# Designing a minibinder for an HTH arsR-type domain-containing protein

Target, an HTH arsR-type domain-containing protein: MDEKYLDNAKILKAIADPKRLRIIDMLSCGELCACEILEEFHVTQPTLSHDMKVLIKAGIVNSRPEGKWTYYSLNQNSLKNFYSQLGNILCDTDDCICHKKGETT

Starting minibinder: SEFHYLFSRVKEINGDPEIDAAADELERAVLAGDKEGVAKTMRNVQHAVFFRNKNRKEREQTHQLLKRVLHRFRLLNQ

Computed backbone of the complex, before any changes:
């Protein structure tokens, strides 16, 4: 069994949700506490904890307990590897656009 | 410079003295190439914006500007 397909599918399942995508986007500028994420979404702490558990289990979010709050950050190496491997899967050669600078500005 | 533009936009959107002060600290860390300082001051800006600016659209606009700051900083300081 090829682990790159299993690992990438696990990440895809974890991010295939609009709320979780927004959480990932929020974390793109650095670590946030659960309190900041709760303020943005107006959801209960158990609901947020569930979404974060999904992302942590997929290996794309790390958690750091501190005091009464948990802080979350992106696992940048995991996401970089995911992005590279997904680009490889979707493209056919070393000439594919995913090996060049992005065109989106 | 693009950093000056981005930080000017952050301050214009939020119009808040504490967000302005946090943004200035982040700008100084960015211009100094201080990776640890950028991480610390970015957290301060994010915290200030999340709790002081109650306008969701403005918070989202600010987030996109901060992403551009961080992306540009990482490119220049590999």
């Amino acid at each position: 069994m090829d682990e790159k397909y299993l690992d990438n599918a696990k990440i895809l399942k974890a991010i295939a949700d609009p709320k979780r995508l927004r959480i990932i986007d929020m974390l793109s500028c650095g670590e946030l506490c659960a309190c900041e994420i709760l303020e943005e979404f107006h959801v209960t702490q158990p609901t947020l904890s569930h979404d974060m558990k999904v992302l942590i289990k997929a290996g794309i979010v790390n958690s750091r307990p501190e005091g009464k709050w948990t802080y979350y950050s992106l696992n940048q190496n995991s996401l970089k590897n995911f992005y590279s491997q997904l680009g490889n899967i979707l493209c056919d050669t070393d000439d594919c656009i995913c090996h060049k600078k992005g065109e989106t500005t | 410079s693009e950093f000056h533009y981005l930080f000017s936009r952050v301050k214009e959107i939020n119009g808040d003295p504490e967000i302005d002060a946090a943004a200035d600290e982040l700008e100084r860390a960015v211009l100094a190439g201080d990776k640890e300082g950028v991480a610390k001051t970015m957290r301060n800006v994010q915290h200030a914006v999340f709790f002081r600016n109650k306008n969701r659209k403005e918070r989202e606009q600010t987030h996109q500007l901060l992403k551009r700051v961080l992306h540009r900083f990482r490119l220049l300081n590999q």

All structures and binding outcomes here come from computation rather than measurement.

## 1. R59W

Q: Binder Arg59, in helix 4, forms a salt bridge with target Glu40. If we introduce R59W, should we expect the binder to improve?

A: No, expect a decline. The variant has no reliable bound pose, probably because neutral tryptophan cannot replace the charge pairing. The starting design remains the running best.

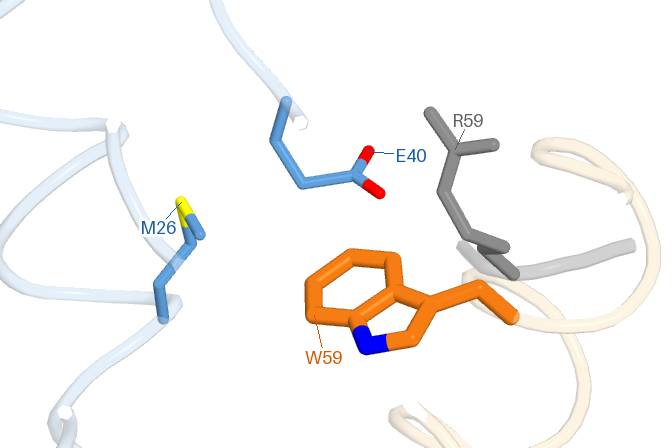
R59W near target Met26 and Glu40, with the old side chain gray, the new one orange and target residues blue. Only one of the repeated predictions is pictured each time, with dashes for its possible hydrogen bonds; a bond that most other predictions lack is treated as absent in the text.

## 2. F50H and Q64H

Q: Binder Phe50, in helix 3, rests against target Met26, Leu32 and Glu36, while binder Gln64 grazes target Asp25. Do F50H and Q64H make the binder less effective?

A: Yes, it is predicted to be less effective, and its placement is uncertain. Smaller, more polar histidine may cover the hydrophobic patch poorly, though either change could be responsible.

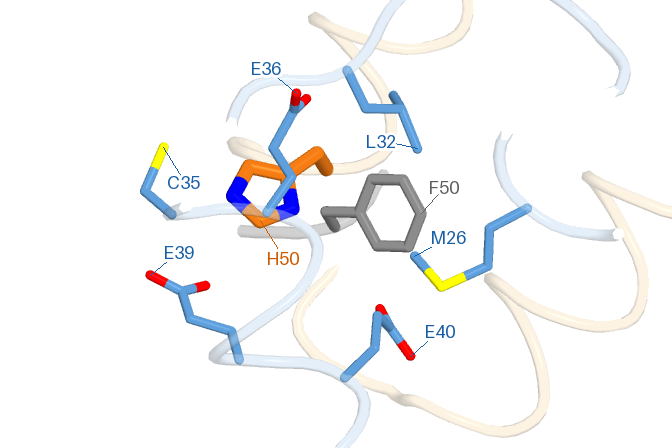
F50H with target Met26, Leu32, Glu36 and nearby residues.

## 3. R43V

Q: Binder Arg43, in helix 3, only brushes target Glu31. Does the R43V variant bind less or more avidly than the running best?

A: Less avidly, by prediction, with no dependable pose. So faint an original contact does not explain the decline, although valine's low helix propensity may contribute.

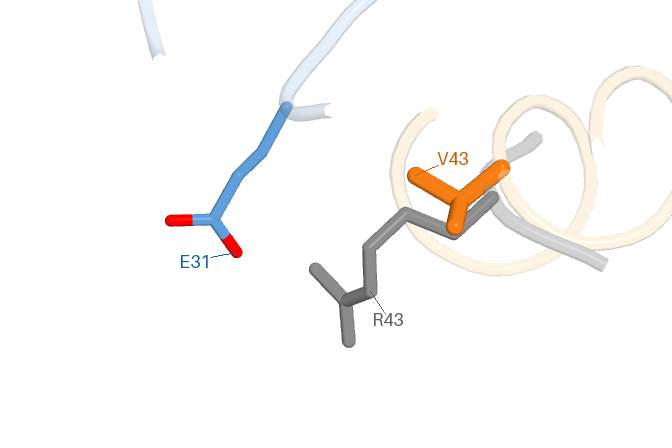
R43V beside target Glu31.

## 4. F50K and K67R

Q: Binder Phe50 covers target Met26 and Leu32. Binder Lys67, in helix 4, forms a salt bridge with target Asp25 and leans on target Cys29. Do F50K and K67R impair binding?

A: Yes, predicted binding is impaired, and no clear complex emerges. Arginine preserves the charge at 67, so the lost ring at 50 seems the likelier cause, but neither change is tested alone.

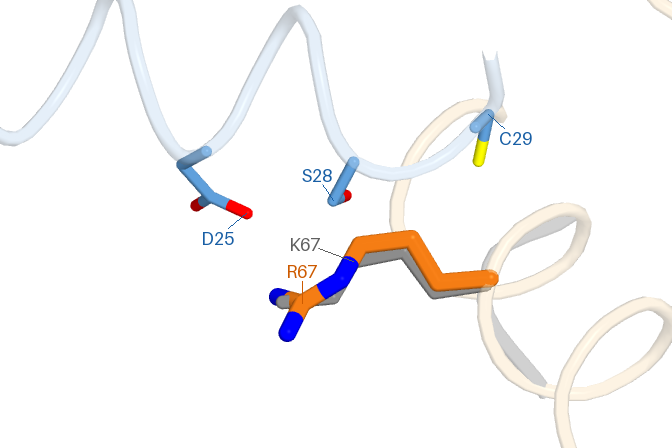
K67R overlaid on the earlier design's pose, with target Asp25, Ser28 and Cys29.

## 5. R56Q

Q: Binder Arg56, in helix 4, pairs with target Glu40 but lies near the similarly charged target Arg22. Should we expect R56Q to improve the binder?

A: No, expect no meaningful change. Glutamine just skims target Glu40, so losing an attraction may offset relieving a repulsion. The change is not kept.

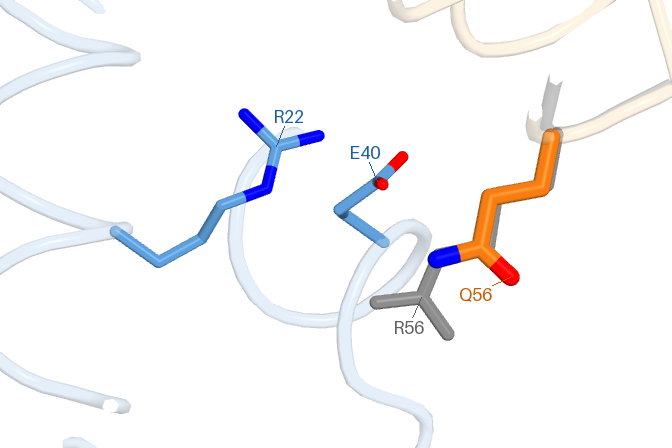
R56Q with target Arg22 and Glu40.

## 6. F7L and F50R

Q: Binder Phe7, in helix 1, has no lasting target contact, while binder Phe50 meets target Met26, Leu32 and Glu36. Do F7L and F50R render the binder less effective?

A: Yes, it is modelled as less effective, without a trustworthy pose. Charged arginine probably suits the hydrophobic patch poorly, though F7L might also disturb the binder's fold.

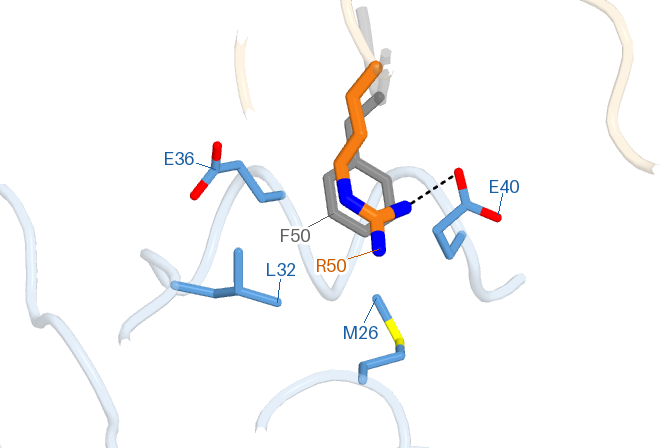
F50R with target Met26, Leu32, Glu36 and Glu40.

## 7. Q46R and H47R

Q: In binder helix 3, Gln46 lies against target Leu32 and His47 hydrogen-bonds to target Glu36. With Q46R and H47R, is binding less or more avid than for the running best?

A: Less avid, as computed, and the new contacts are unclear. Although the site is acidic, long arginines may fail to reproduce the close packing and hydrogen bonding.

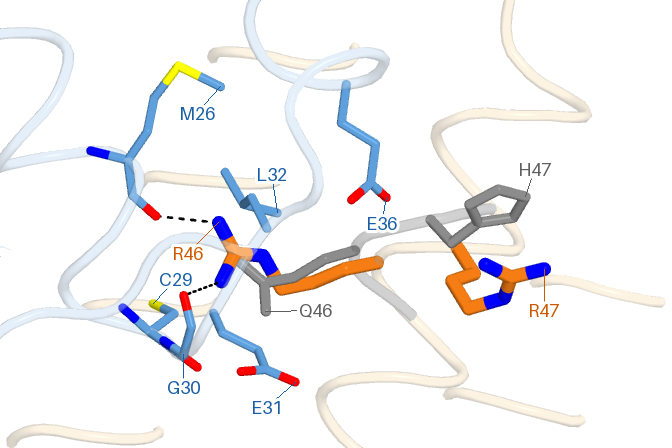
Q46R and H47R with target Leu32, Glu36 and their neighbours.

## 8. F50R and R56K

Q: Binder Phe50 sits on target Met26, Leu32 and Glu36, and binder Arg56 pairs with target Glu40. Do F50R and R56K impair binding?

A: Yes, binding is expected to suffer, and the binder cannot be placed reliably. Since position 56 tolerates glutamine, suspicion falls mainly on replacing the ring at 50.

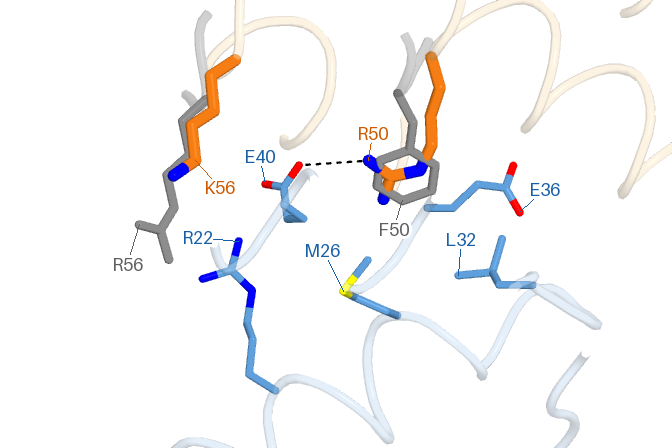
F50R and R56K with target Arg22, Met26, Leu32, Glu36 and Glu40.

## 9. H47K and E60K

Q: Binder His47 hydrogen-bonds to target Glu36, and binder Glu60, in helix 4, sits near another acid, target Asp25. If we introduce H47K and E60K, should we expect improvement?

A: No, expect a decline, with no well-defined pose. Losing histidine's hydrogen-bond geometry may outweigh any relief from reversing the charge at 60, but the effects cannot be separated.

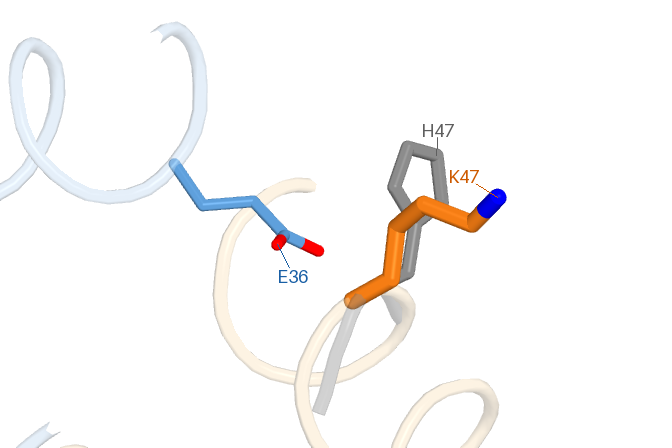
H47K overlaid on the earlier design's pose, with target Glu36.

## 10. R43Y

Q: Binder Arg43 makes only glancing contact with target Glu31. Does R43Y render the binder less effective?

A: No, it is predicted to be more effective. Tyr43 nestles against target Leu32, Cys33, Glu36 and Tyr71 and hydrogen-bonds to that glutamate. Binder Phe50 gains contact with target Glu40, and binder Phe51 with target Glu39, while binder His47 loses its backbone hydrogen bond to target Glu36.

A broad ring with a hydroxyl probably suits this partly hydrophobic, partly polar surface, offering reach and hydrogen bonding that valine lacks. This variant becomes the running best.

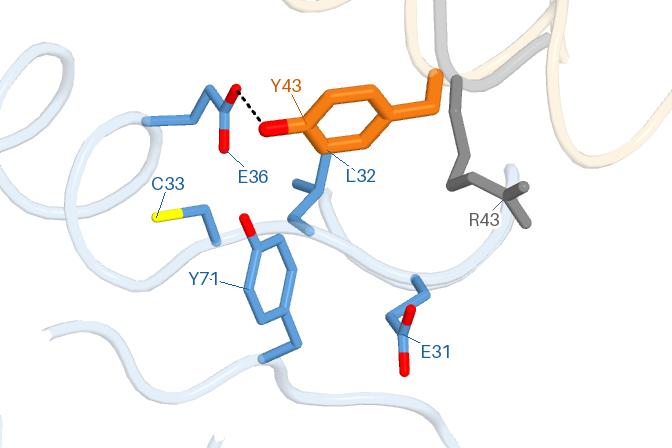
R43Y with target Glu31, Leu32, Cys33, Glu36 and Tyr71.

## 11. F50L and K67F

Q: Binder Phe50 now touches target Met26, Leu32, Glu36 and Glu40, and binder Lys67 pairs with target Asp25. Does the variant with F50L and K67F bind less or more avidly than the running best?

A: Far less avidly, by prediction, with no credible pose. Phenylalanine cannot form the salt bridge, and leucine may cover less surface than a ring; either could matter.

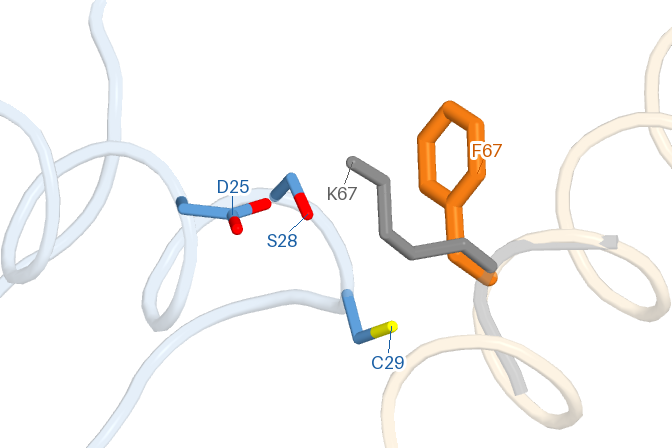
K67F overlaid on the earlier design's pose, with target Asp25, Ser28 and Cys29.

## 12. H63Y

Q: Binder His63, in helix 4, hydrogen-bonds to the side chain and backbone of target Asp25 and touches target Met26. Does H63Y impair binding?

A: Yes, computed binding is severely impaired, and the pose becomes uncertain. Tyrosine is probably too long to reproduce the hydrogen bonds of the compact histidine.

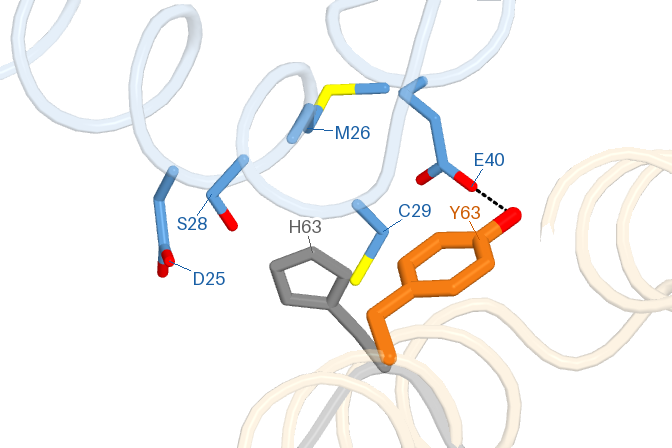
H63Y with target Asp25, Met26, Ser28, Cys29 and Glu40.

## 13. E36K and F50Y

Q: The binder's own Glu36, in helix 3, has no persistent target contact, while its Phe50 meets target Met26, Leu32, Glu36 and Glu40. Should we expect E36K and F50Y to improve the binder?

A: Yes, improvement is expected, and both changes carry forward. Tyr50 keeps those contacts except target Leu32, and binder Lys36 makes no steady contact. Tyrosine may preserve aromatic packing while offering the glutamates a polar edge, and lysine may complement the acidic site from a distance. Neither can be credited alone.

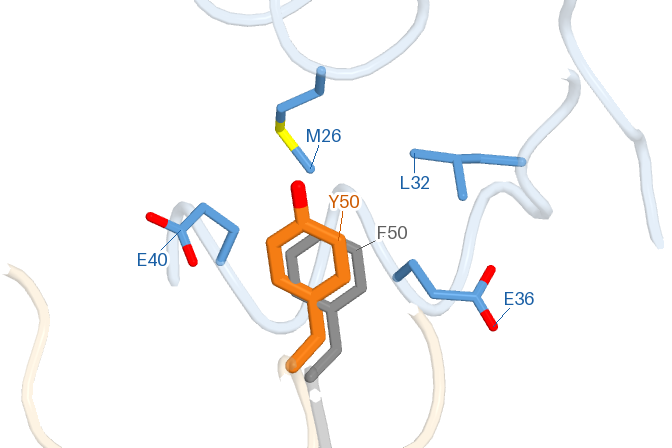
F50Y with target Met26, Leu32, Glu36 and Glu40.

## 14. Q46W and R59Y

Q: Binder Gln46 touches target Leu32, and binder Arg59 pairs with target Glu40. Do Q46W and R59Y make the binder less effective?

A: Yes, far less effective in the prediction, which yields no reliable complex. As with R59W, losing the salt bridge is a plausible cause, and tryptophan may also crowd position 46.

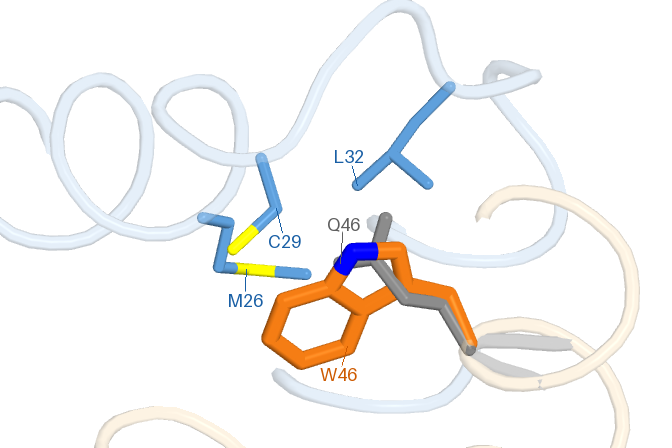
Q46W overlaid on the earlier design's pose, with target Met26, Cys29 and Leu32.

## 15. F51E

Q: Binder Phe51, in helix 3, lies across target Cys35, Glu36 and Glu39. Does the F51E variant bind less or more avidly than the running best?

A: Far less avidly, as modelled, with no settled placement. Glutamate likely sacrifices the ring's packing while repelling the target's acids.

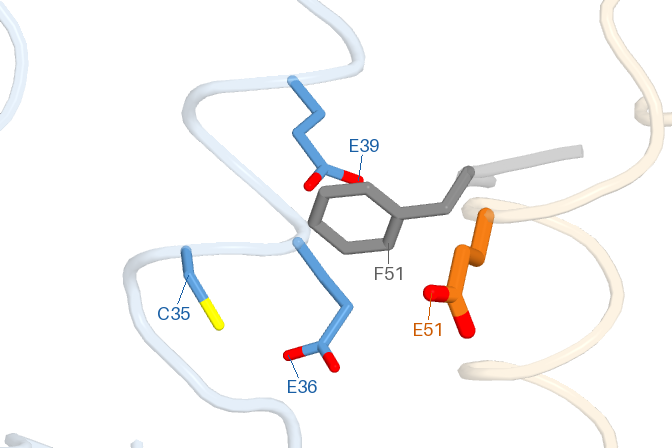
F51E with target Cys35, Glu36 and Glu39.

## 16. N53T and E60D

Q: Binder Asn53, in the loop between helices 3 and 4, has no stable target contact, and binder Glu60 lies near target Asp25. Do N53T and E60D impair binding?

A: No, they improve predicted binding, and both join the running best. Thr53 makes no steady contact either, while Asp60 sits near target Glu40 instead, exchanging one like-charge neighbour for another. The contacts do not explain the gain or show which change provides it.

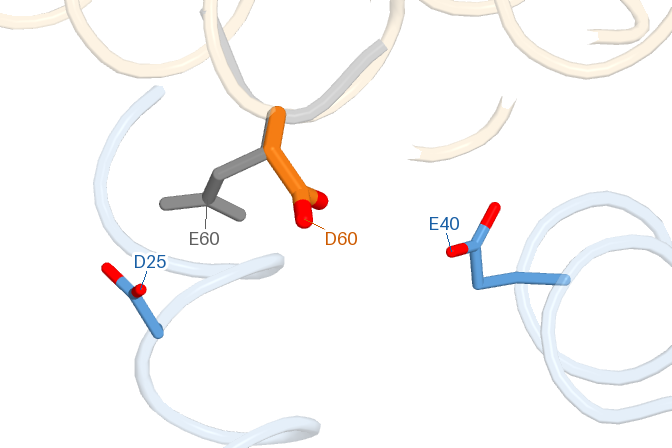
E60D with target Asp25 and Glu40.

## 17. Q46I and K67M

Q: Binder Gln46 rests on target Leu32, and binder Lys67 contacts target Asp25 and Cys29. If we introduce Q46I and K67M, should we expect improvement?

A: No, expect a large decline, with no convincing pose. Methionine resembles lysine in shape but lacks the charge to pair with target Asp25, and branched isoleucine may fit the helix poorly. Either could contribute, and neither is kept.

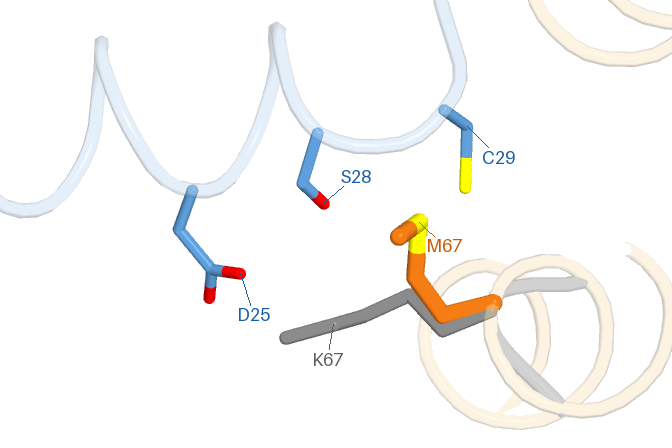
K67M overlaid on the earlier design's pose, with target Asp25, Ser28 and Cys29.

## What this target wants from a binder

The overall best is variant 16, which carries E36K, R43Y, F50Y, N53T and E60D and is predicted to bind far better than the starting design.

Its sequence: SEFHYLFSRVKEINGDPEIDAAADELERAVLAGDKKGVAKTMYNVQHAVYFRTKNRKERDQTHQLLKRVLHRFRLLNQ

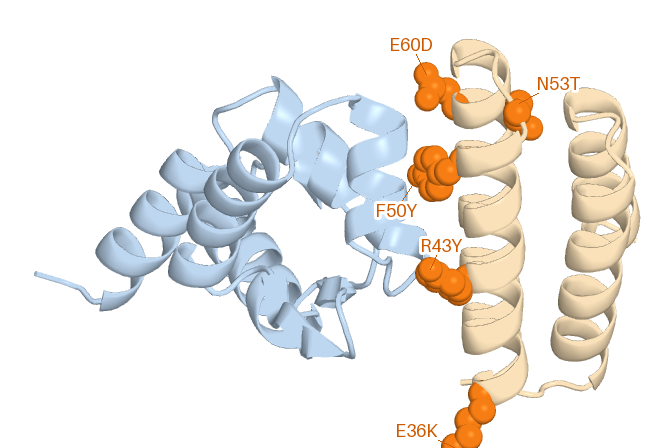
The whole final complex, with the target pale blue, the binder pale orange and side chains that differ from the start as orange spheres.

The predictions favor aromatic packing from binder helix 3 against a site that mixes hydrophobic residues with acids. Tyrosine at 43, the only change shown to help alone, reaches target Leu32, Cys33 and Tyr71 and hydrogen-bonds to target Glu36. Tyrosine or phenylalanine at 50 covers target Met26, and phenylalanine at 51 covers target Cys35.

They also favor keeping well-placed polar partners: binder His47 for target Glu36, binder Arg59 for target Glu40, and binder His63 and Lys67 for target Asp25. The evidence for binder His47 and Lys67, and for keeping binder Gln46 against target Leu32, comes only from paired changes. Binder Met42 and Leu70 supply hydrophobic contact with target Cys29 but are never varied, while position 56 tolerates glutamine.

The predictions weigh against valine at 43, an acid at 51, aromatics at 59 and tyrosine at 63, and less directly against histidine, leucine or a positive charge at 50. Despite the site's acidity, they favor side chains that fit its shape and hydrogen-bonding groups over simply adding positive charge at the interface.